The target is Mutator protein MutT4.

Target sequence: MGTSTEFSAGGVVVRGGETIVIVPTRRAASGRAVLALPKGHVDPGETAPEAATREVREEAGVEAELVEKLGDVRYWYQRNGMRIAKVVSFYLFDYRGGDPADHDAEVEVARWVPLEQAARELSYRGEREMVRRALERVRR

Starting antibody Fv, numbered sequentially along each chain: VH: QVQLVQSGAEVKKPGASVKVSCKASGYTFTNYFINWVRQAPGQGLEWMGEISPGRGEAYYDEKFQGRVTMTRDTSISTAYMELSRLRSDDTAVYYCARFFDGYRDPMAYWGQGTTVTVSS VL: DIQMTQSPSFLSASVGDRVTITCRASQSRYLRLAWYQQKPEKAPKRLIYKASNLQSGVPSRFSGSGSGTEFTLTISSLQPEDFATYYCQQGYLNRYTFGQGTKLEIK

In silico complex, binder last:
Amino acid sequence: MGTSTEFSAGGVVVRGGETIVIVPTRRAASGRAVLALPKGHVDPGETAPEAATREVREEAGVEAELVEKLGDVRYWYQRNGMRIAKVVSFYLFDYRGGDPADHDAEVEVARWVPLEQAARELSYRGEREMVRRALERVRR
Amino acid sequence: QVQLVQSGAEVKKPGASVKVSCKASGYTFTNYFINWVRQAPGQGLEWMGEISPGRGEAYYDEKFQGRVTMTRDTSISTAYMELSRLRSDDTAVYYCARFFDGYRDPMAYWGQGTTVTVSS
Amino acid sequence: DIQMTQSPSFLSASVGDRVTITCRASQSRYLRLAWYQQKPEKAPKRLIYKASNLQSGVPSRFSGSGSGTEFTLTISSLQPEDFATYYCQQGYLNRYTFGQGTKLEIK
């Protein structure tokens, strides 16, 4: 039958060799906590860069400015018998102010960690790759 | 209201150092970078570097690397820029500034400037 | 490093004229592009941020446009108080760069 596509966007916020990771209040299907990048659905009438900026503000609690696109993470899953293609666009953000403690209620924890630590410890391989690309950009 | 108030004018001899202060008020000091920009007489604006007051981490333009040090004291909401081994062509007005483009208070606030004169 | 080339360096115009100042970046990036006005012996004042956003409190005769490598500041009807020096500024990661400036003089 048909395939639908969901679009999300998020960011790797950089400050002096560190990035913000979040623990969403929603658990993985296994019941384990997830260590993730800030991200969420692209709303109607919103571009992916706009959604990424909004999600960083909401989930990471900081003010940051979009610098460039890092890439897309693509995967699929099933929901109600329907195959859903998921695309998450990730952007590099330059930290410009604020405190991760000001995250929204959908996030349990937002905190600074070294970029190299995030590249190893984020729950999802695609997000680990996005952090690795951010590392390459900031080292240039 | 946001204010950046700088220390007074300085006269220095070549080879000396100068340290300019910038006291911030009207916002949470540790949440925004402080930038330093100078302007020699009759010349354009020249970015020197920025500091994150929360972390104390500074980023410098290559031209000043090795001569400039940017620091801060969070207990008094004050940033500092120190330039060493002064030369006559370091004579300029030195500004501190808060540049921000985010949706919350997207403003550029500037200090009043500090004139530094380097002469023998 | 991203270089900013601003043109013209000097501009002579009359009250009521439409003036345009251009800034070119050496590389195409998502630049934090801003425009500043500076009068003698005063700190610069930001007019435009993110290429096209009018700063609060700035008259609507000022406008900015552009993306990629070419950016423009326009004053639609020049007023006596607009005679000043204008600078573009780009921000990228933890670095800023200013253009060399445009001195706008009365004709």

All structures and effects on binding described here are computed predictions, not measurements.

## Variant 1: heavy N31K

The heavy N31K change is predicted to be neutral for binding. In CDR-H1, asparagine and lysine both rest against target G98 and share a backbone-to-backbone hydrogen bond with it, although the pose shifts. A main-chain bond needs no particular side chain, which may explain the tolerance. The starting design remains the running best.

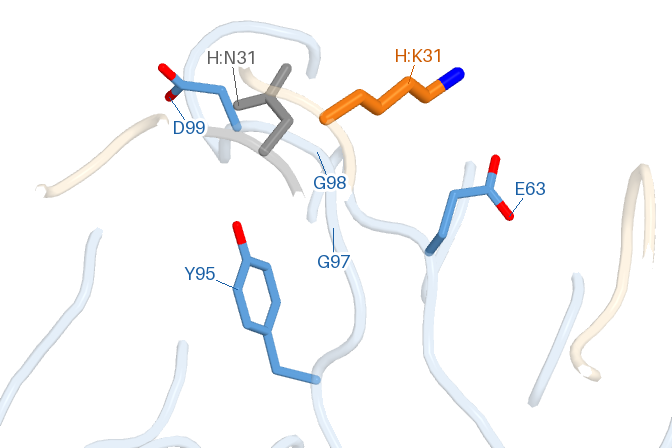
Heavy N31K near target Y95, G97 and G98, with the old side chain gray, the new one orange and target residues blue. Each close-up shows one of several predicted models, with close polar atoms joined by dashes; some don't hold up in repeat predictions, and the text doesn't count them.

## Variant 2: light L93E

If light L93E is tested, it is expected to come out behind the running best. The CDR-L3 leucine only grazes target R96, yet with glutamate the complex cannot be modelled confidently. So slight a contact does not explain the loss, and leucine stays.

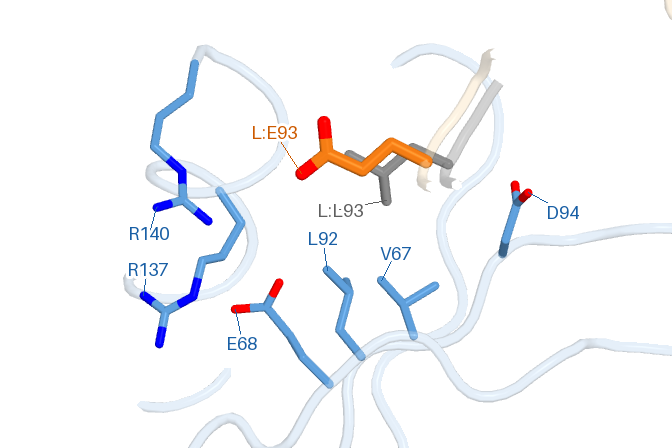
Light L93E laid onto the earlier pose, near target L92, D94 and R137.

## Variant 3: heavy D101N

Per the calculations, heavy D101N appears to boost binding. The CDR-H3 aspartate has no stable contact, whereas asparagine lies against target E65 and makes a backbone hydrogen bond to it. The pose shifts, bringing heavy F100 against E65 too. Removing a negative charge probably lets the loop approach this glutamate. The variant becomes the running best.

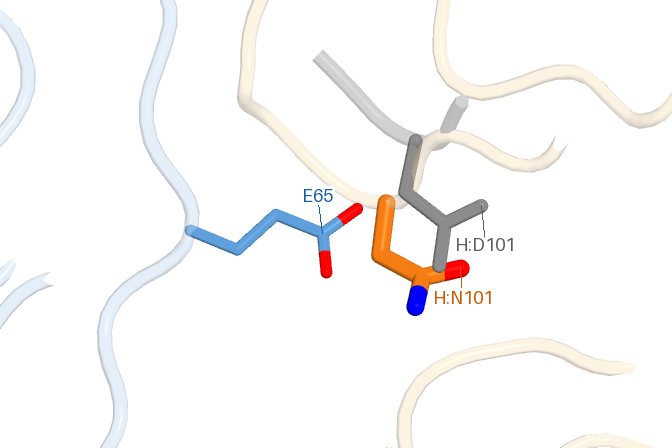
Heavy D101N beside target E65.

## Variant 4: heavy G102Y

The heavy G102Y change is predicted to hurt binding severely. The CDR-H3 glycine just reaches target E65, and the tyrosine variant has no reliable pose. The loop may lack room for a ring, or need a backbone shape that favors glycine, which is retained.

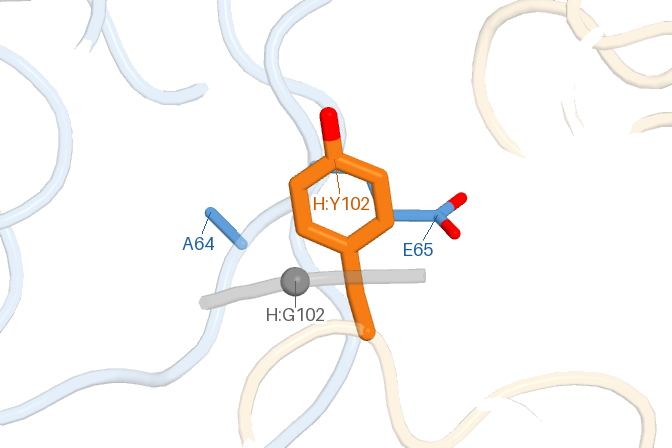
Heavy G102Y near target A64 and E65.

## Variant 5: light R29G and L31M

If light R29G and L31M are tested together, they are expected to come out far ahead of the running best. In CDR-L1, light R29 presses against the similarly charged target R140, while glycine only skims target V67 and E68. Light M31 brushes V67, where leucine has no lasting contact.

Light Y92 gains a hydrogen bond to target E68, and light L93 settles against target L92 and R137, although some heavy-chain contacts lapse. Relief of charge repulsion is a plausible cause, but neither substitution is isolated. Both are carried forward.

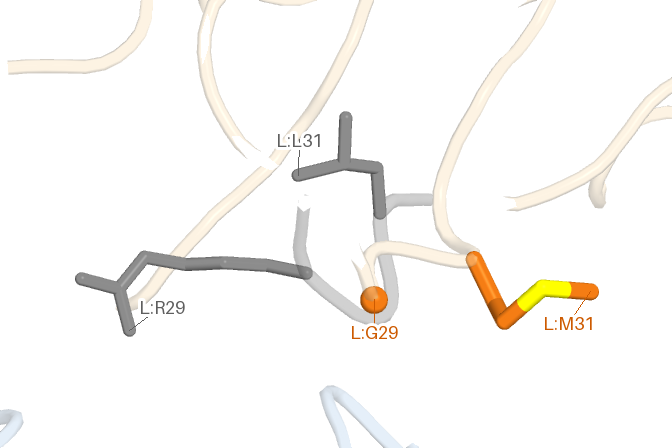
Light R29G and L31M, with the old binder laid onto the new pose.

## Variant 6: heavy N101D

In the model, heavy N101D appears to compromise binding greatly. Restoring aspartate removes the hydrogen bond and packing with target E65. The pose shifts, and light R32 and L93 lose their packing against target D94. This supports the inference that a negative charge is unwelcome near E65, and asparagine stays.

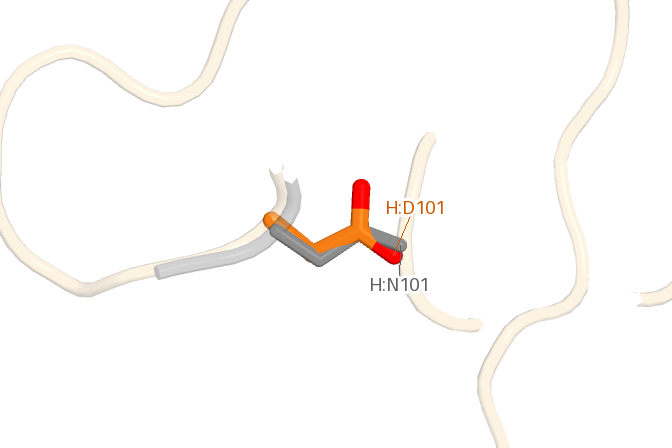
Heavy N101D, with the old binder laid onto the new pose.

## Variant 7: heavy N101E

The heavy N101E change causes a large drop in predicted binding. Glutamate keeps the backbone hydrogen bond to target E65 but places its own negative charge close to that residue. Both acids fare poorly here, which points to charge more than length. The running best is unchanged.

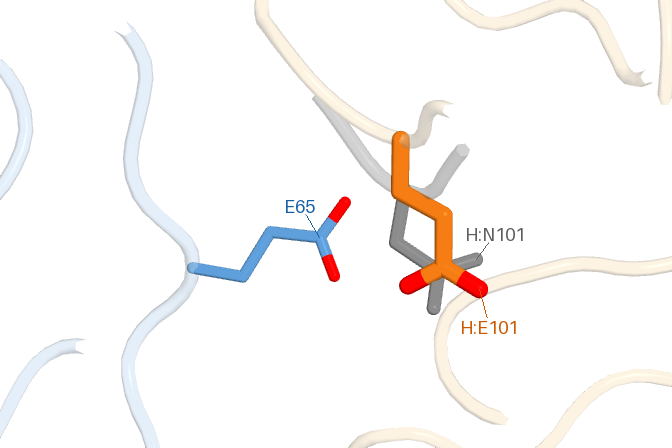
Heavy N101E beside target E65.

## Variant 8: heavy E57I

If heavy E57I is tested, it is predicted to fall far behind the running best. The CDR-H2 glutamate makes marginal contact with target R15, and isoleucine makes none that persists. Lost charge attraction may contribute, though the contacts hardly account for so large an effect. Glutamate is kept.

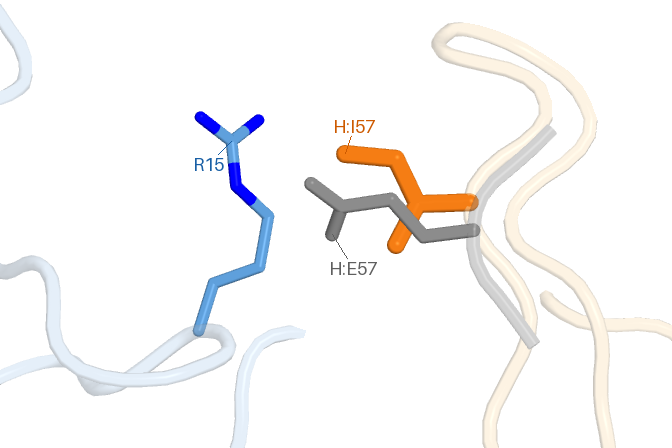
Heavy E57I near target R15.

## Variant 9: heavy S52D

Per the predictions, heavy S52D appears to boost binding. The CDR-H2 serine has no consistent contact, while aspartate lightly touches target Y95. Elsewhere, light R32 gains packing against target L66. These small differences suggest better seating without establishing a cause. The variant becomes the running best.

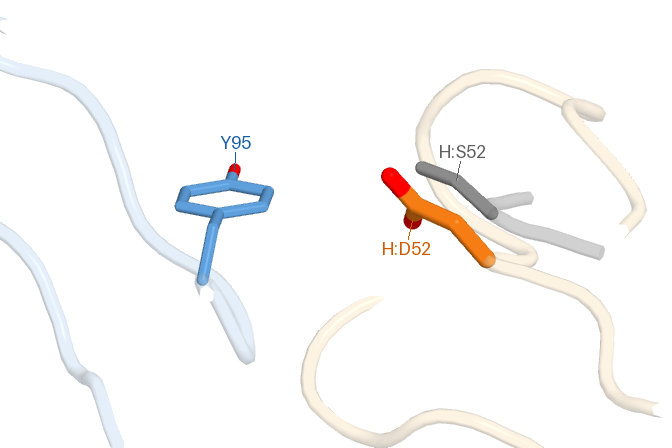
Heavy S52D near target Y95.

## Variant 10: light S28G

The light S28G change is neutral for computed binding. Neither residue engages the target steadily from this CDR-L1 position, so the serine side chain probably contributes little. The substitution is not adopted.

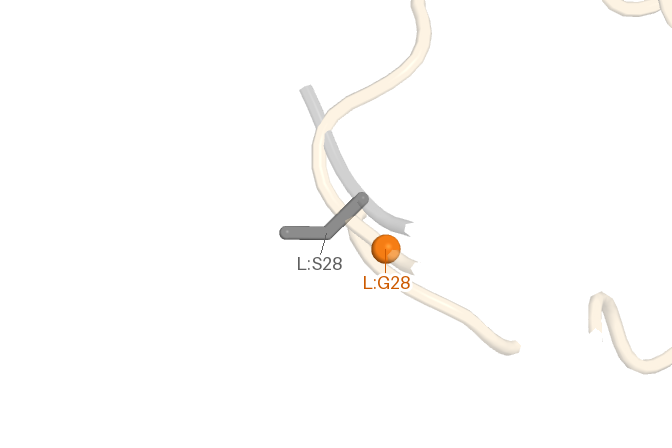
Light S28G, with no target residue close enough to be drawn.

## Variant 11: heavy Y59V

If heavy Y59V is tested, it is expected to trail the running best. The CDR-H2 tyrosine grazes target R15 and G16, which the shorter valine apparently cannot reach. A backbone-to-backbone hydrogen bond between light M31 and target V67 also disappears, suggesting that the effect spreads across the interface. Tyrosine stays.

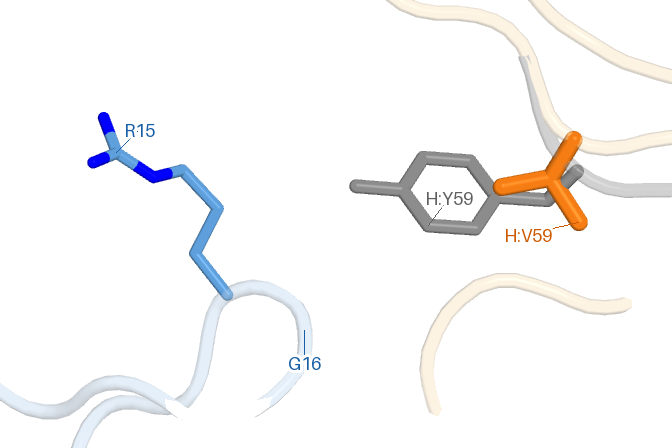
Heavy Y59V near target R15 and G16.

## Variant 12: heavy R104Y

Per the calculations, heavy R104Y appears to be neutral. The CDR-H3 arginine has no stable contact, and tyrosine only brushes target R57 and E63, presumably too lightly to matter. The running best keeps arginine.

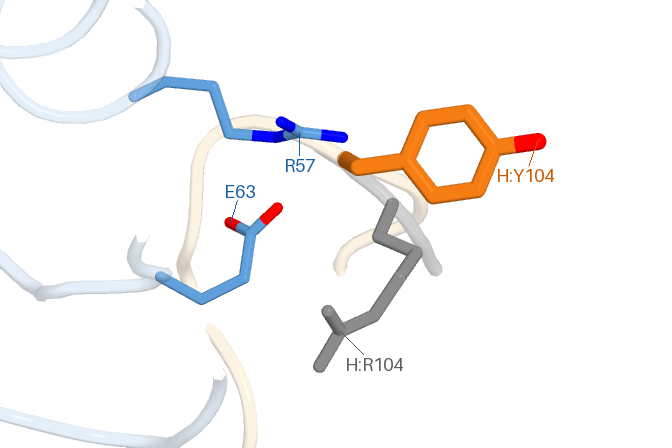
Heavy R104Y near target R57 and E63.

## Variant 13: heavy N101L and light R32Y

The combined heavy N101L and light R32Y change is predicted to hurt binding severely. In the running best, heavy N101 hydrogen-bonds to target E65. Light R32, in CDR-L1, forms salt bridges with target E65 and D94 and lies along L66 and V67, despite the nearby positive charge of target R96.

The variant cannot be placed confidently. Tyrosine cannot form those salt bridges and leucine lacks asparagine's polar amide, so either substitution could be responsible. Neither is kept.

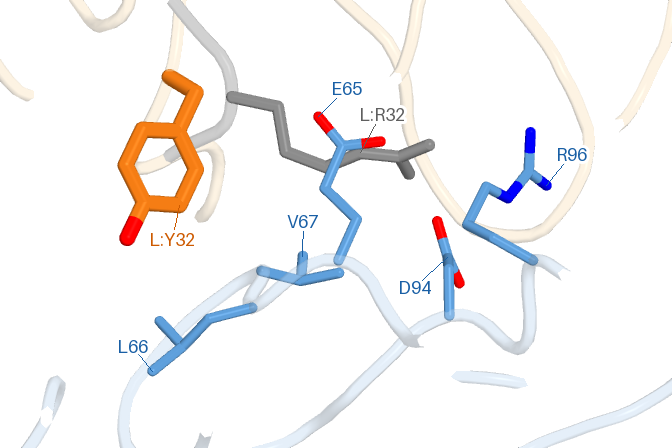
Light R32Y among target E65, L66, V67, D94 and R96.

## Variant 14: heavy F33K

If heavy F33K is tested, it is expected to come out far behind the running best. The CDR-H1 phenylalanine rests against target Y95 and R96, whereas the lysine variant yields no dependable pose. Lysine probably both forfeits the ring's packing and repels R96. Phenylalanine is retained.

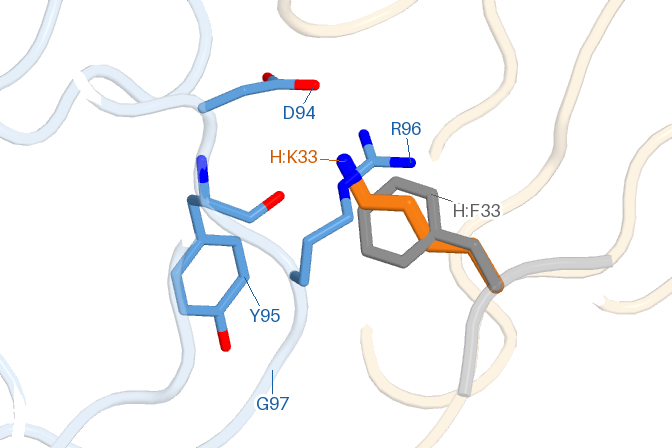
Heavy F33K laid onto the earlier pose, near target D94, Y95, R96 and G97.

## Variant 15: light N94R

In the model, light N94R appears to compromise binding. Both residues make a backbone hydrogen bond from CDR-L3 to target D94, so the contacts leave the loss unexplained. An added positive charge in the vicinity of target R15 and R96 is one possibility. Asparagine stays.

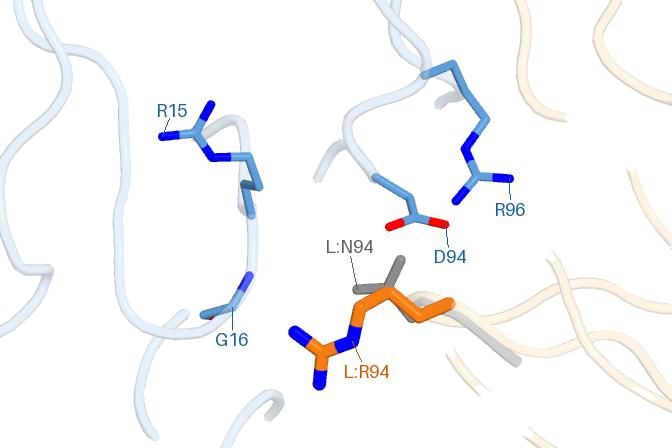
Light N94R near target R15, G16, D94 and R96.

## Variant 16: heavy G54N and light N94G

The combined heavy G54N and light N94G change sharply lowers predicted binding. In CDR-H2, heavy N54 just reaches target Y95, where glycine has no lasting contact. Light G94 keeps the backbone hydrogen bond to target D94. Light L93 trades packing on D94 for target V14, and heavy E50 is no longer close to the like charge of D94.

Removing one glycine and adding another could alter either loop's shape or flexibility, but the effects cannot be separated. Neither substitution is adopted.

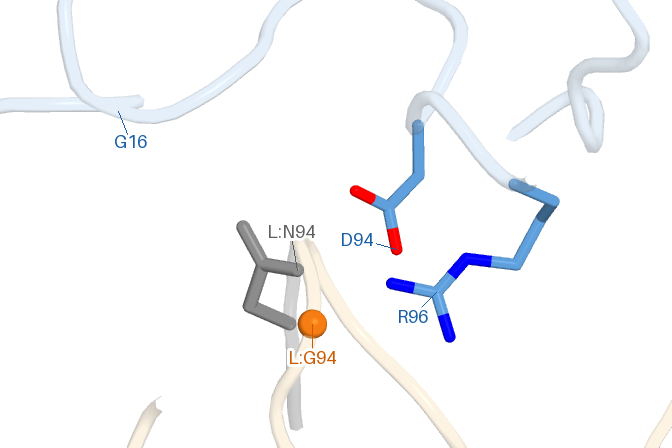
Light N94G near target G16, D94 and R96.

## Final design and target preferences

The best design overall is variant 9, which carries heavy S52D and D101N with light R29G and L31M. Its predicted binding is far better than that of the start, and its interface is modelled with confidence.

Final sequence: VH: QVQLVQSGAEVKKPGASVKVSCKASGYTFTNYFINWVRQAPGQGLEWMGEIDPGRGEAYYDEKFQGRVTMTRDTSISTAYMELSRLRSDDTAVYYCARFFNGYRDPMAYWGQGTTVTVSS VL: DIQMTQSPSFLSASVGDRVTITCRASQSGYMRLAWYQQKPEKAPKRLIYKASNLQSGVPSRFSGSGSGTEFTLTISSLQPEDFATYYCQQGYLNRYTFGQGTKLEIK

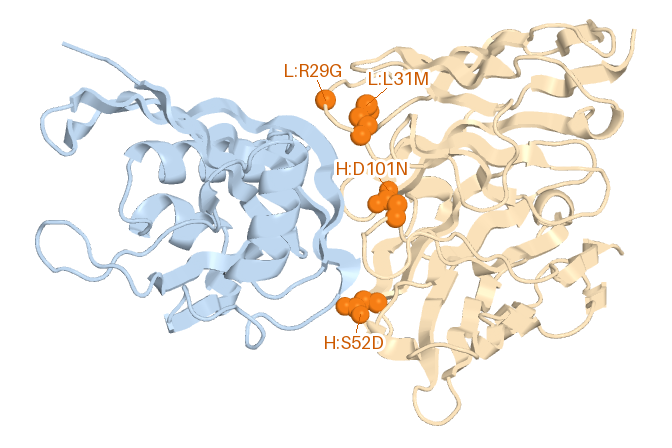
The whole final complex, with the target pale blue, the binder pale orange and side chains that differ from the start as orange spheres.

The predictions favor a binder that covers the target strand residues E63, E65 to E68, and L92 to R96. The acidic target residues E65 and D94 are met by arginine at light 32, with neutral asparagine at heavy 101 beside E65. Aromatic rings supply packing: heavy F33 on target Y95 and R96, heavy F100 on E63, E65 and R96, and heavy Y103 on R57 and E63. Heavy E50 forms a salt bridge with target R96.

On the light chain, L93 provides a hydrophobic contact with target L92 and V138, while M31, Y92 and N94 hydrogen-bond to target V67, E68 and D94, respectively. The predictions also favor light G29 and M31 as a pair, and heavy D52, E57, Y59 and G102 despite their slight contacts.

They disfavor acids at heavy 101, glutamate at light 93, a bulky ring at heavy 102, lysine at heavy 33 and arginine at light 94. Less certainly, they argue against placing a positive charge beside target R140.